# Nanobody variants against a Geodia barretti ASPIC/UnbV domain-containing protein

The target was an ASPIC/UnbV domain-containing protein from Geodia barretti.

Target sequence: MGPVFVWMNGGGENHWVTLVLKGRMGVDGTGSNADAVGARVHLNAGGRTQVQEVRAGSSYLSMDSIALEFGIGTAVMVDEIEVRWPSGRIQVIEDVPADQVVAIEEPGS

Starting nanobody, numbered sequentially like the target: QVQLQESGGGLVQAGGSLRLSCAASGSGPDFDVMGWYRQAPGKQREFVAISIGERTKYAGSVKGRFTISRDNAKNTVYLQMNSLEPEDTAVYYCNVPKGIISYWGQGTQVTVSA

Predicted structure:
Amino acid sequence: MGPVFVWMNGGGENHWVTLVLKGRMGVDGTGSNADAVGARVHLNAGGRTQVQEVRAGSSYLSMDSIALEFGIGTAVMVDEIEVRWPSGRIQVIEDVPADQVVAIEEPGS
Amino acid sequence: QVQLQESGGGLVQAGGSLRLSCAASGSGPDFDVMGWYRQAPGKQREFVAISIGERTKYAGSVKGRFTISRDNAKNTVYLQMNSLEPEDTAVYYCNVPKGIISYWGQGTQVTVSA
């Protein structure tokens, strides 16, 4: 099978998506912690599944959002994002275009 | 509801600079994720730059030339655009992601003449 894309000067072919997860504690005082520390994300794109967990780093006095960055190669769409919230809630988002930042809020109870 | 007020677009010669501003107001107490996308005639909207708290991310085509910054006290994000090229001609949109549905400004036209 030949290549399905055209070579482009100065351009890369690697695509990405960045997820910012927001737990309900920062919204209405319920559910997962605001920064979603401990959330586990399964991301399916390009026939591959990647798994990342939201982990707190060193203390950051001025930061209140933690982002998960996924490189998805030549895929132009994420087929599925499954978020396993620290509260135990499971959230699924489908058909997300690449090359953007998506804010995902924990659903209410 | 989030309201976005953009300013700073215009006509500039290649090699010049422009600074875009976007002030956010409305419901929601924090605007820790704010950014910019652009759409040139006949093309799909594409990512330009975004601020996530203290972190920033840029499209490869603008890295090194554009700088995103913010003033948290004013809930305002800025895009400093240097070394502009005709290929940067587009409508630039302010973006605040919220769930699957983002909030968008009405756009500001940037035109770069050769």

All structures and effects on binding were computational predictions, not measurements.

## CDR2 and the surface around target M63

With R55->V in place, predicted binding was stronger than for the starting design. This CDR2 arginine had rested against target M63, whereas valine reached L61, S62 and I66 as well. The pose shifted, bringing binder I52 onto target M63 and I66, and binder K57 onto M63. The largely nonpolar patch probably suited a hydrophobic side chain better than a charged one. This variant became the working design.

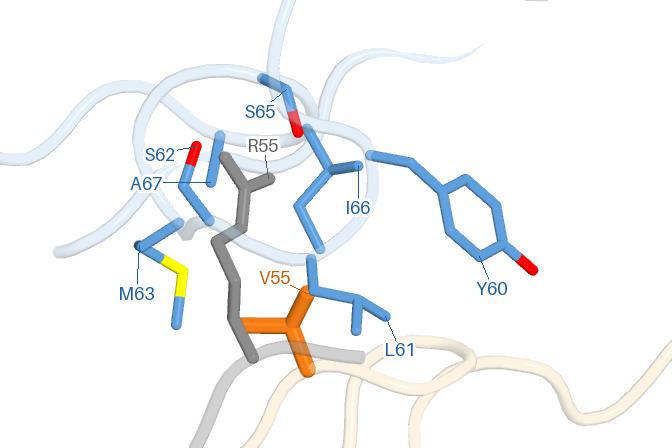
R55->V is shown with the old side chain in gray, the new one in orange and target residues, including L61, S62, M63 and I66, in blue. Only one of the repeated predictions is pictured each time, with dashes for its possible hydrogen bonds; only those that persist from model to model count as bonds in the text.

In this binder, T56->P boosted predicted binding and was kept. Both threonine and proline only grazed target M63, so the contacts did not explain the gain. Proline may have stiffened CDR2 in a useful shape.

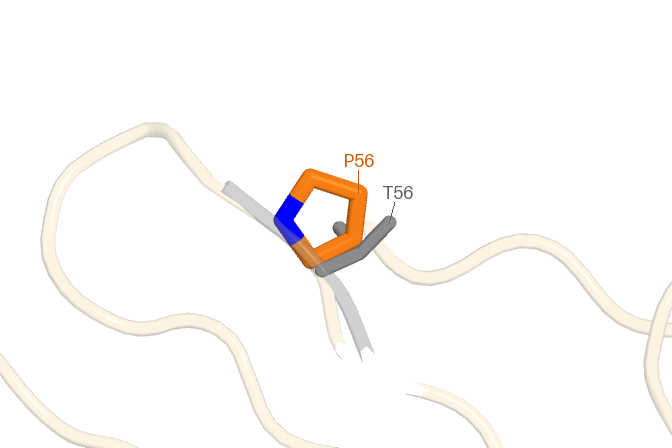
T56->P is shown with no target residue close enough to draw.

The modelled interaction between the target and the I50->Y/I52->F/K98->V variant suffered greatly. In the working design, binder I50 lay against target V101, binder I52 against target V20, M63 and I66, and CDR3 residue K98 formed a salt bridge with target E105. The variant could not be placed reliably. Aromatic crowding or loss of the charge pair could have contributed, but neither was tested alone.

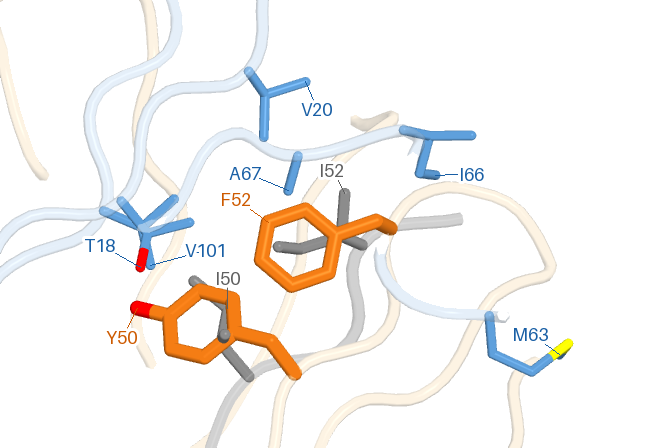
I50->Y and I52->F are shown with target V20, M63, I66 and V101.

The computed effect of V55->D on binding, judged against the working design, was a reduction. Valine had touched target M63 and I66, but aspartate held no lasting contact, and binder I52 also lost M63. This was consistent with the cost of putting a carboxylate against nonpolar side chains.

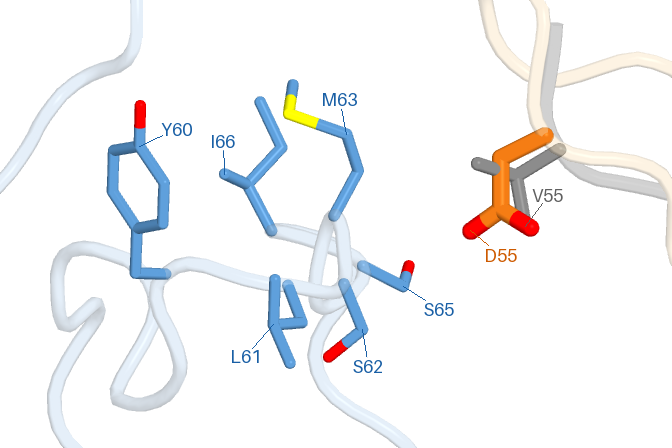
V55->D is shown beside target L61, S62, M63 and I66.

With I50->G/V55->N/K57->P in place, predicted binding was far weaker than for the working design, and no dependable pose emerged. The mutations removed the hydrophobic side chains that had met target V101, M63 and I66. They also removed a lysine that had lain against target W16 and M63 and paired with E69. The damage could not be assigned to any one of them.

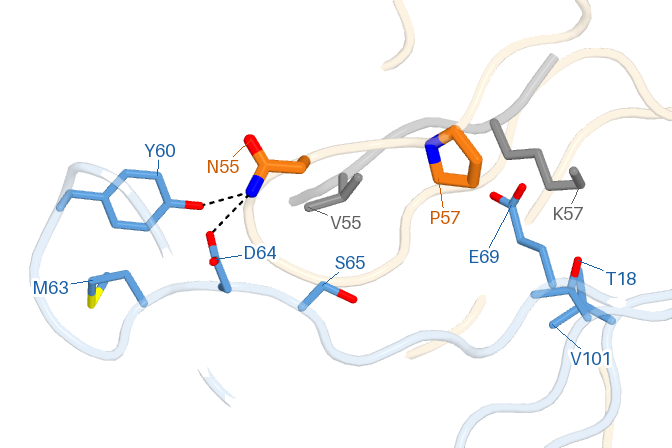
V55->N and K57->P are shown with target residues including M63 and E69.

## CDR3, the target strand around A103 and the CDR2 flank

In the working design, K98->R/G99->E/I101->S boosted predicted binding, and all three CDR3 mutations were carried forward. Glutamate kept glycine's backbone hydrogen bond to target A103 and added packing against target I93 and I104. Arginine only brushed target V102 and A103, giving up lysine's salt bridge to E105, and binder D32 lost its bridge to target K22. Binder position 101 made no stable contact before or after. The added packing may have outweighed the lost charge pairs, although no mutation was isolated.

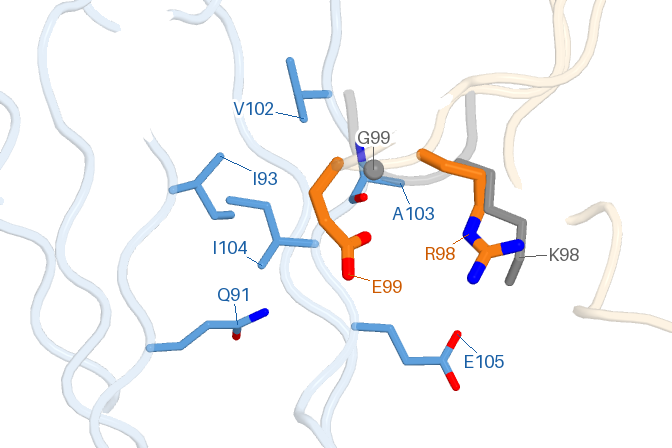
K98->R and G99->E are shown with target I93 and V102 through E105.

The predicted interaction between the target and the E54->G variant was essentially unaffected. Neither residue at this CDR2 position engaged the target steadily, and the return of the salt bridge between binder D32 and target K22 brought no evident net gain. The working design kept E54.

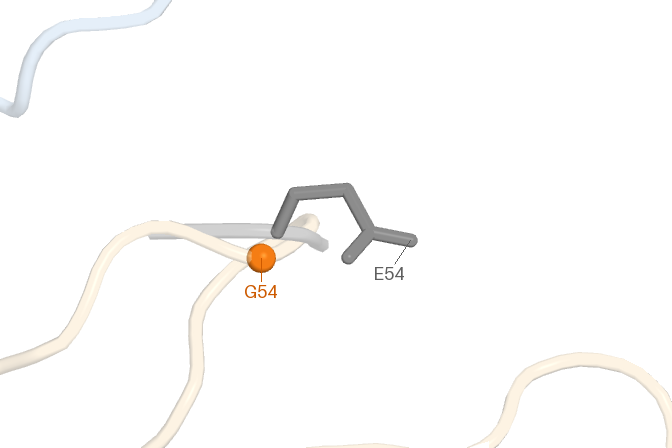
E54->G is shown without target residues, none being near enough to draw.

The effect of V55->T/P97->Y/R98->L on modelled binding was a large reduction. Binder V55 had covered target L61, S62, M63 and I66, while binder P97 and R98 had lightly touched the target strand around V102 and A103. The variant had no reliable pose from which to read new contacts. Replacing proline with a bulky ring may have distorted CDR3, but the other mutations could equally have mattered.

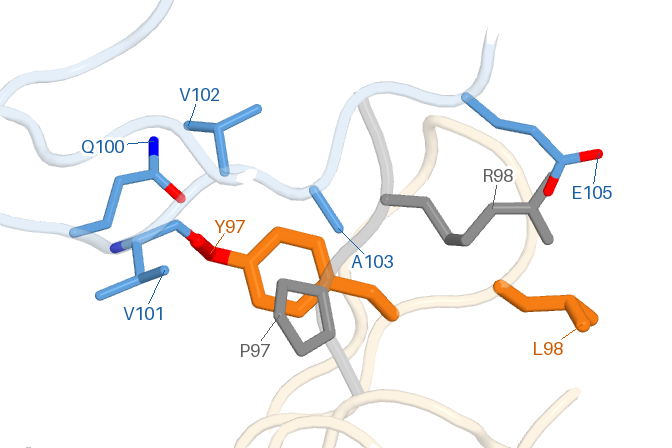
P97->Y and R98->L are shown near target V101, V102, A103 and E105.

With K57->R/R98->G/E99->S in place, binding was predicted to be much weaker than for the working design. Binder R57 preserved lysine's contact with target W16 and its salt bridge to E69, while binder G98 only grazed target A103. Serine lost glutamate's packing against target I93 and I104 and the backbone bond to A103, instead touching E105 and hydrogen bonding to its backbone. The pose shifted, suggesting that CDR3 sat less favorably along the strand, though the individual contributions remained unknown.

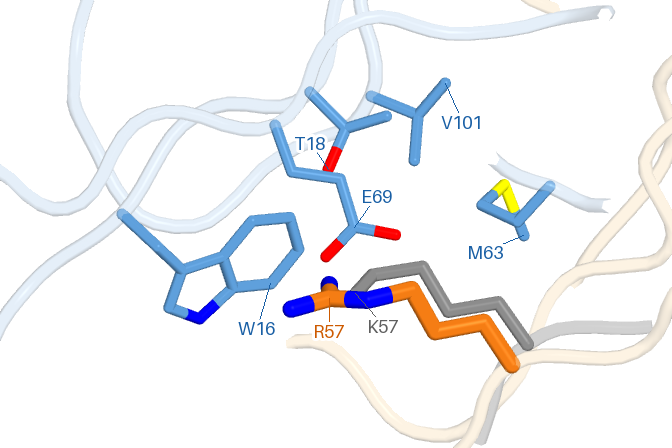
K57->R is shown with target W16, M63 and E69.

In this binder, E99->N boosted computed binding and entered the working design. Asparagine kept the backbone bond to target A103 and traded contacts with I93 and I104 for packing against E105 and a hydrogen bond to its backbone. Binder I100 gained contact with target I93 and its own backbone bond to A103, and binder D32 regained its bridge to target K22. The shorter side chain may have let CDR3 pair more closely with the strand.

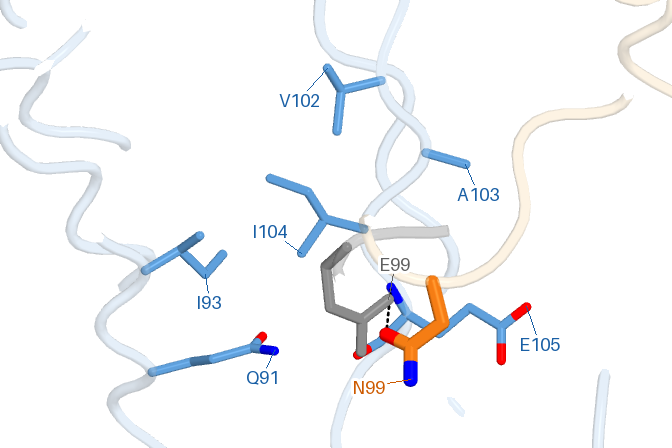
E99->N is shown alongside target I93, A103, I104 and E105.

## Nonpolar and polar positions across both loops

The modelled interaction between the target and the I52->P variant suffered severely. This CDR2 isoleucine had spanned target V20, M63 and I66, and with proline the binder could not be positioned with confidence. Proline restricts the backbone and lacks an amide hydrogen, so it may have disturbed the local fold as well as the packing.

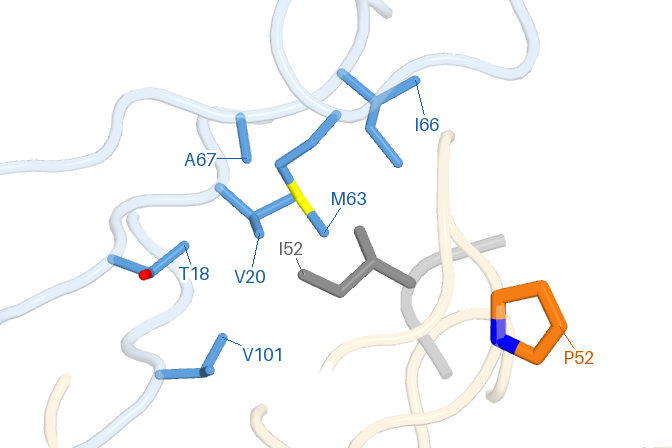
I52->P is shown laid onto the earlier design's pose, near target V20, M63 and I66.

The expected effect of I100->V on binding, judged against the working design, was neutral. In CDR3, valine retained the contact with target I93 and the backbone bond to A103, while touching V102 in place of I104. Either branched hydrophobic residue appeared adequate, and isoleucine stayed.

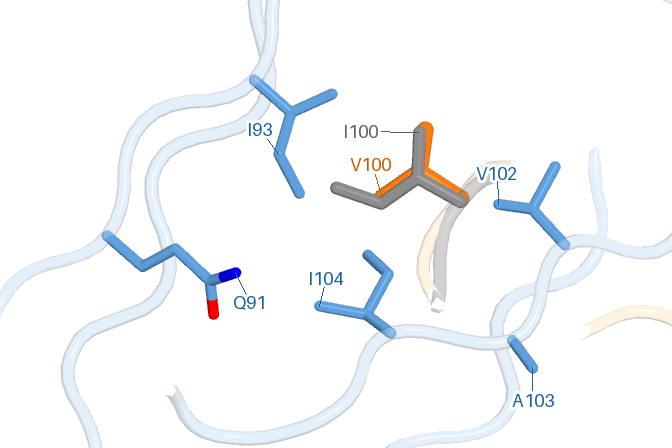
I100->V is shown with target I93, V102, A103 and I104.

With N99->D in place, predicted binding was about the same as for the working design. Aspartate still rested against target E105 and bonded to its backbone, but it lost the bond to target A103 and placed a negative charge near that of E105. The contacts did not explain why this cost so little, though its similarity to asparagine in shape may have helped. Asparagine was retained.

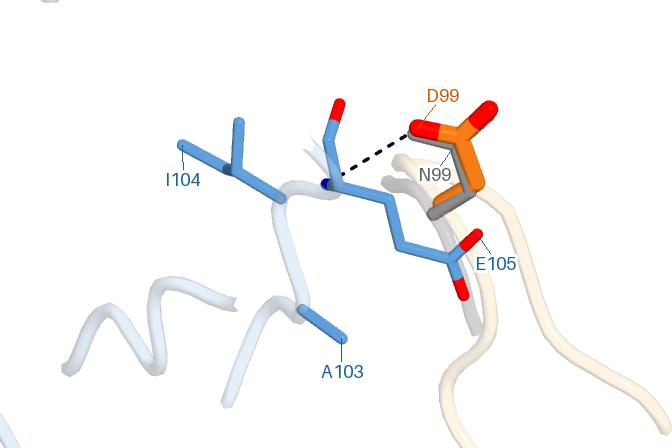
N99->D is shown beside target A103, I104 and E105.

In this binder, V55->Y did not appreciably alter predicted binding and was not adopted. Tyrosine contacted only target M63, where valine had also reached L61, S62 and I66. An aromatic ring against methionine may have compensated for the narrower coverage, in keeping with a preference here for uncharged side chains with nonpolar surface.

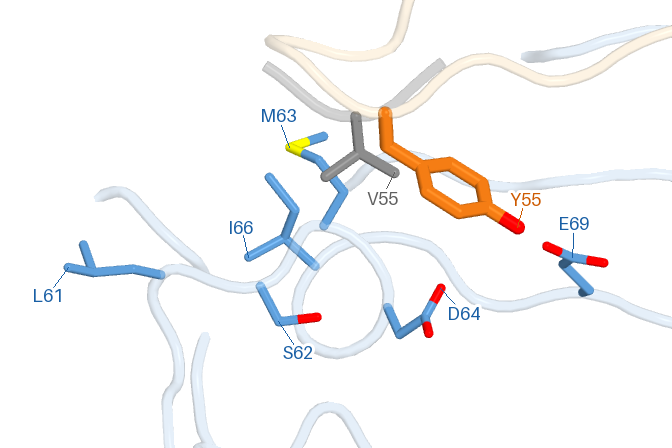
V55->Y is shown with target L61, S62, M63 and I66.

The computed interaction between the target and the S102->G variant suffered. Neither residue at this CDR3 position held a steady contact, yet binder I52 and V55 both lost target I66, and binder N99 no longer packed against target E105. The effect was presumably indirect, perhaps arising from the backbone flexibility of glycine.

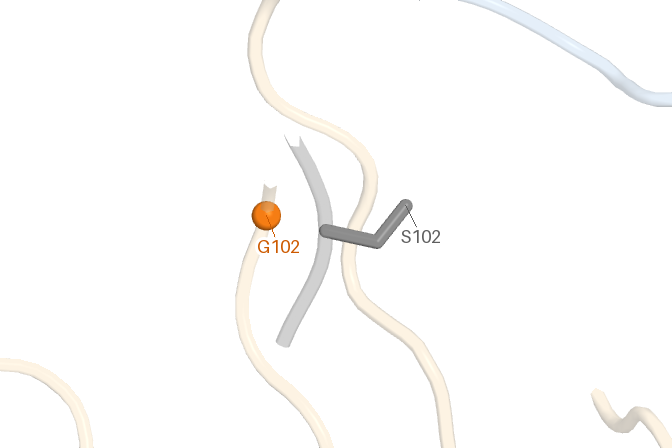
S102->G is shown with no target residue within drawing distance.

The effect of N99->R on predicted binding was a reduction relative to the working design. Arginine kept the backbone bond to target A103 but left E105 to lie against I93. Binder I100 lost both its contact with target I93 and its backbone bond to A103, suggesting that the long side chain had displaced its neighbor.

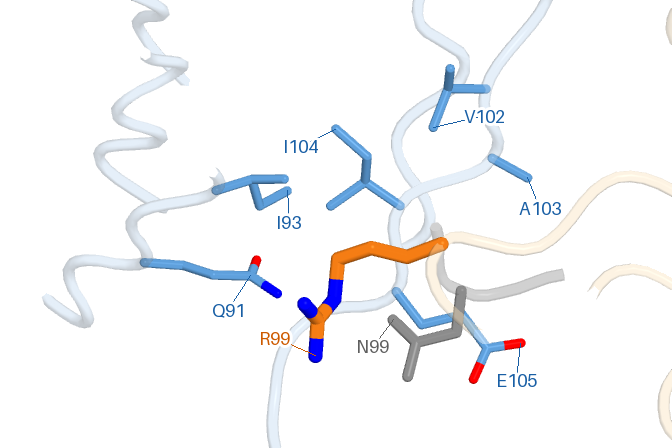
N99->R is shown with target I93, A103 and E105.

## The whole interface

The best design overall carried R55->V/T56->P/K98->R/G99->N/I101->S. Its predicted binding was far stronger than that of the starting nanobody, and its interface was modelled with confidence.

Final sequence: QVQLQESGGGLVQAGGSLRLSCAASGSGPDFDVMGWYRQAPGKQREFVAISIGEVPKYAGSVKGRFTISRDNAKNTVYLQMNSLEPEDTAVYYCNVPRNISSYWGQGTQVTVSA

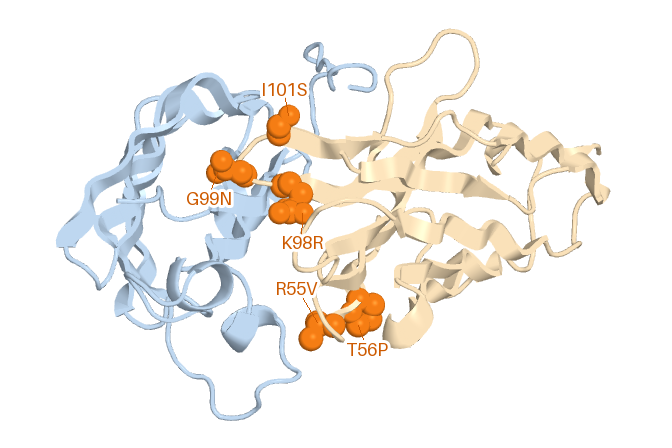
The final complex is shown with the target in pale blue, the binder in pale orange and side chains that differ from the start as orange spheres.

The predictions favored a hydrophobic CDR2 face, with binder I50 on target V101, binder I52 across target V20, M63 and I66, and valine or tyrosine at binder position 55 against M63. Proline was preferred to threonine at position 56 despite making little contact. Around this face, binder F47 and K57 lay against target W16, while binder Y37 met target Q100 and bonded to the backbone of V101. Salt bridges joined binder D30 and D32 to target K22, binder K57 to target E69, and binder R98 to target E105, although R98 also sat near the like charge of K22. None of these surrounding positions was mutated alone.

In CDR3, the predictions favored backbone pairing with target A103, supported by asparagine or aspartate at binder position 99 beside target E105, and isoleucine or valine at binder position 100 against target I93. Within the binder, they argued against arginine or aspartate at 55, proline at 52, long charged side chains in place of asparagine at 99, and glycine at 102.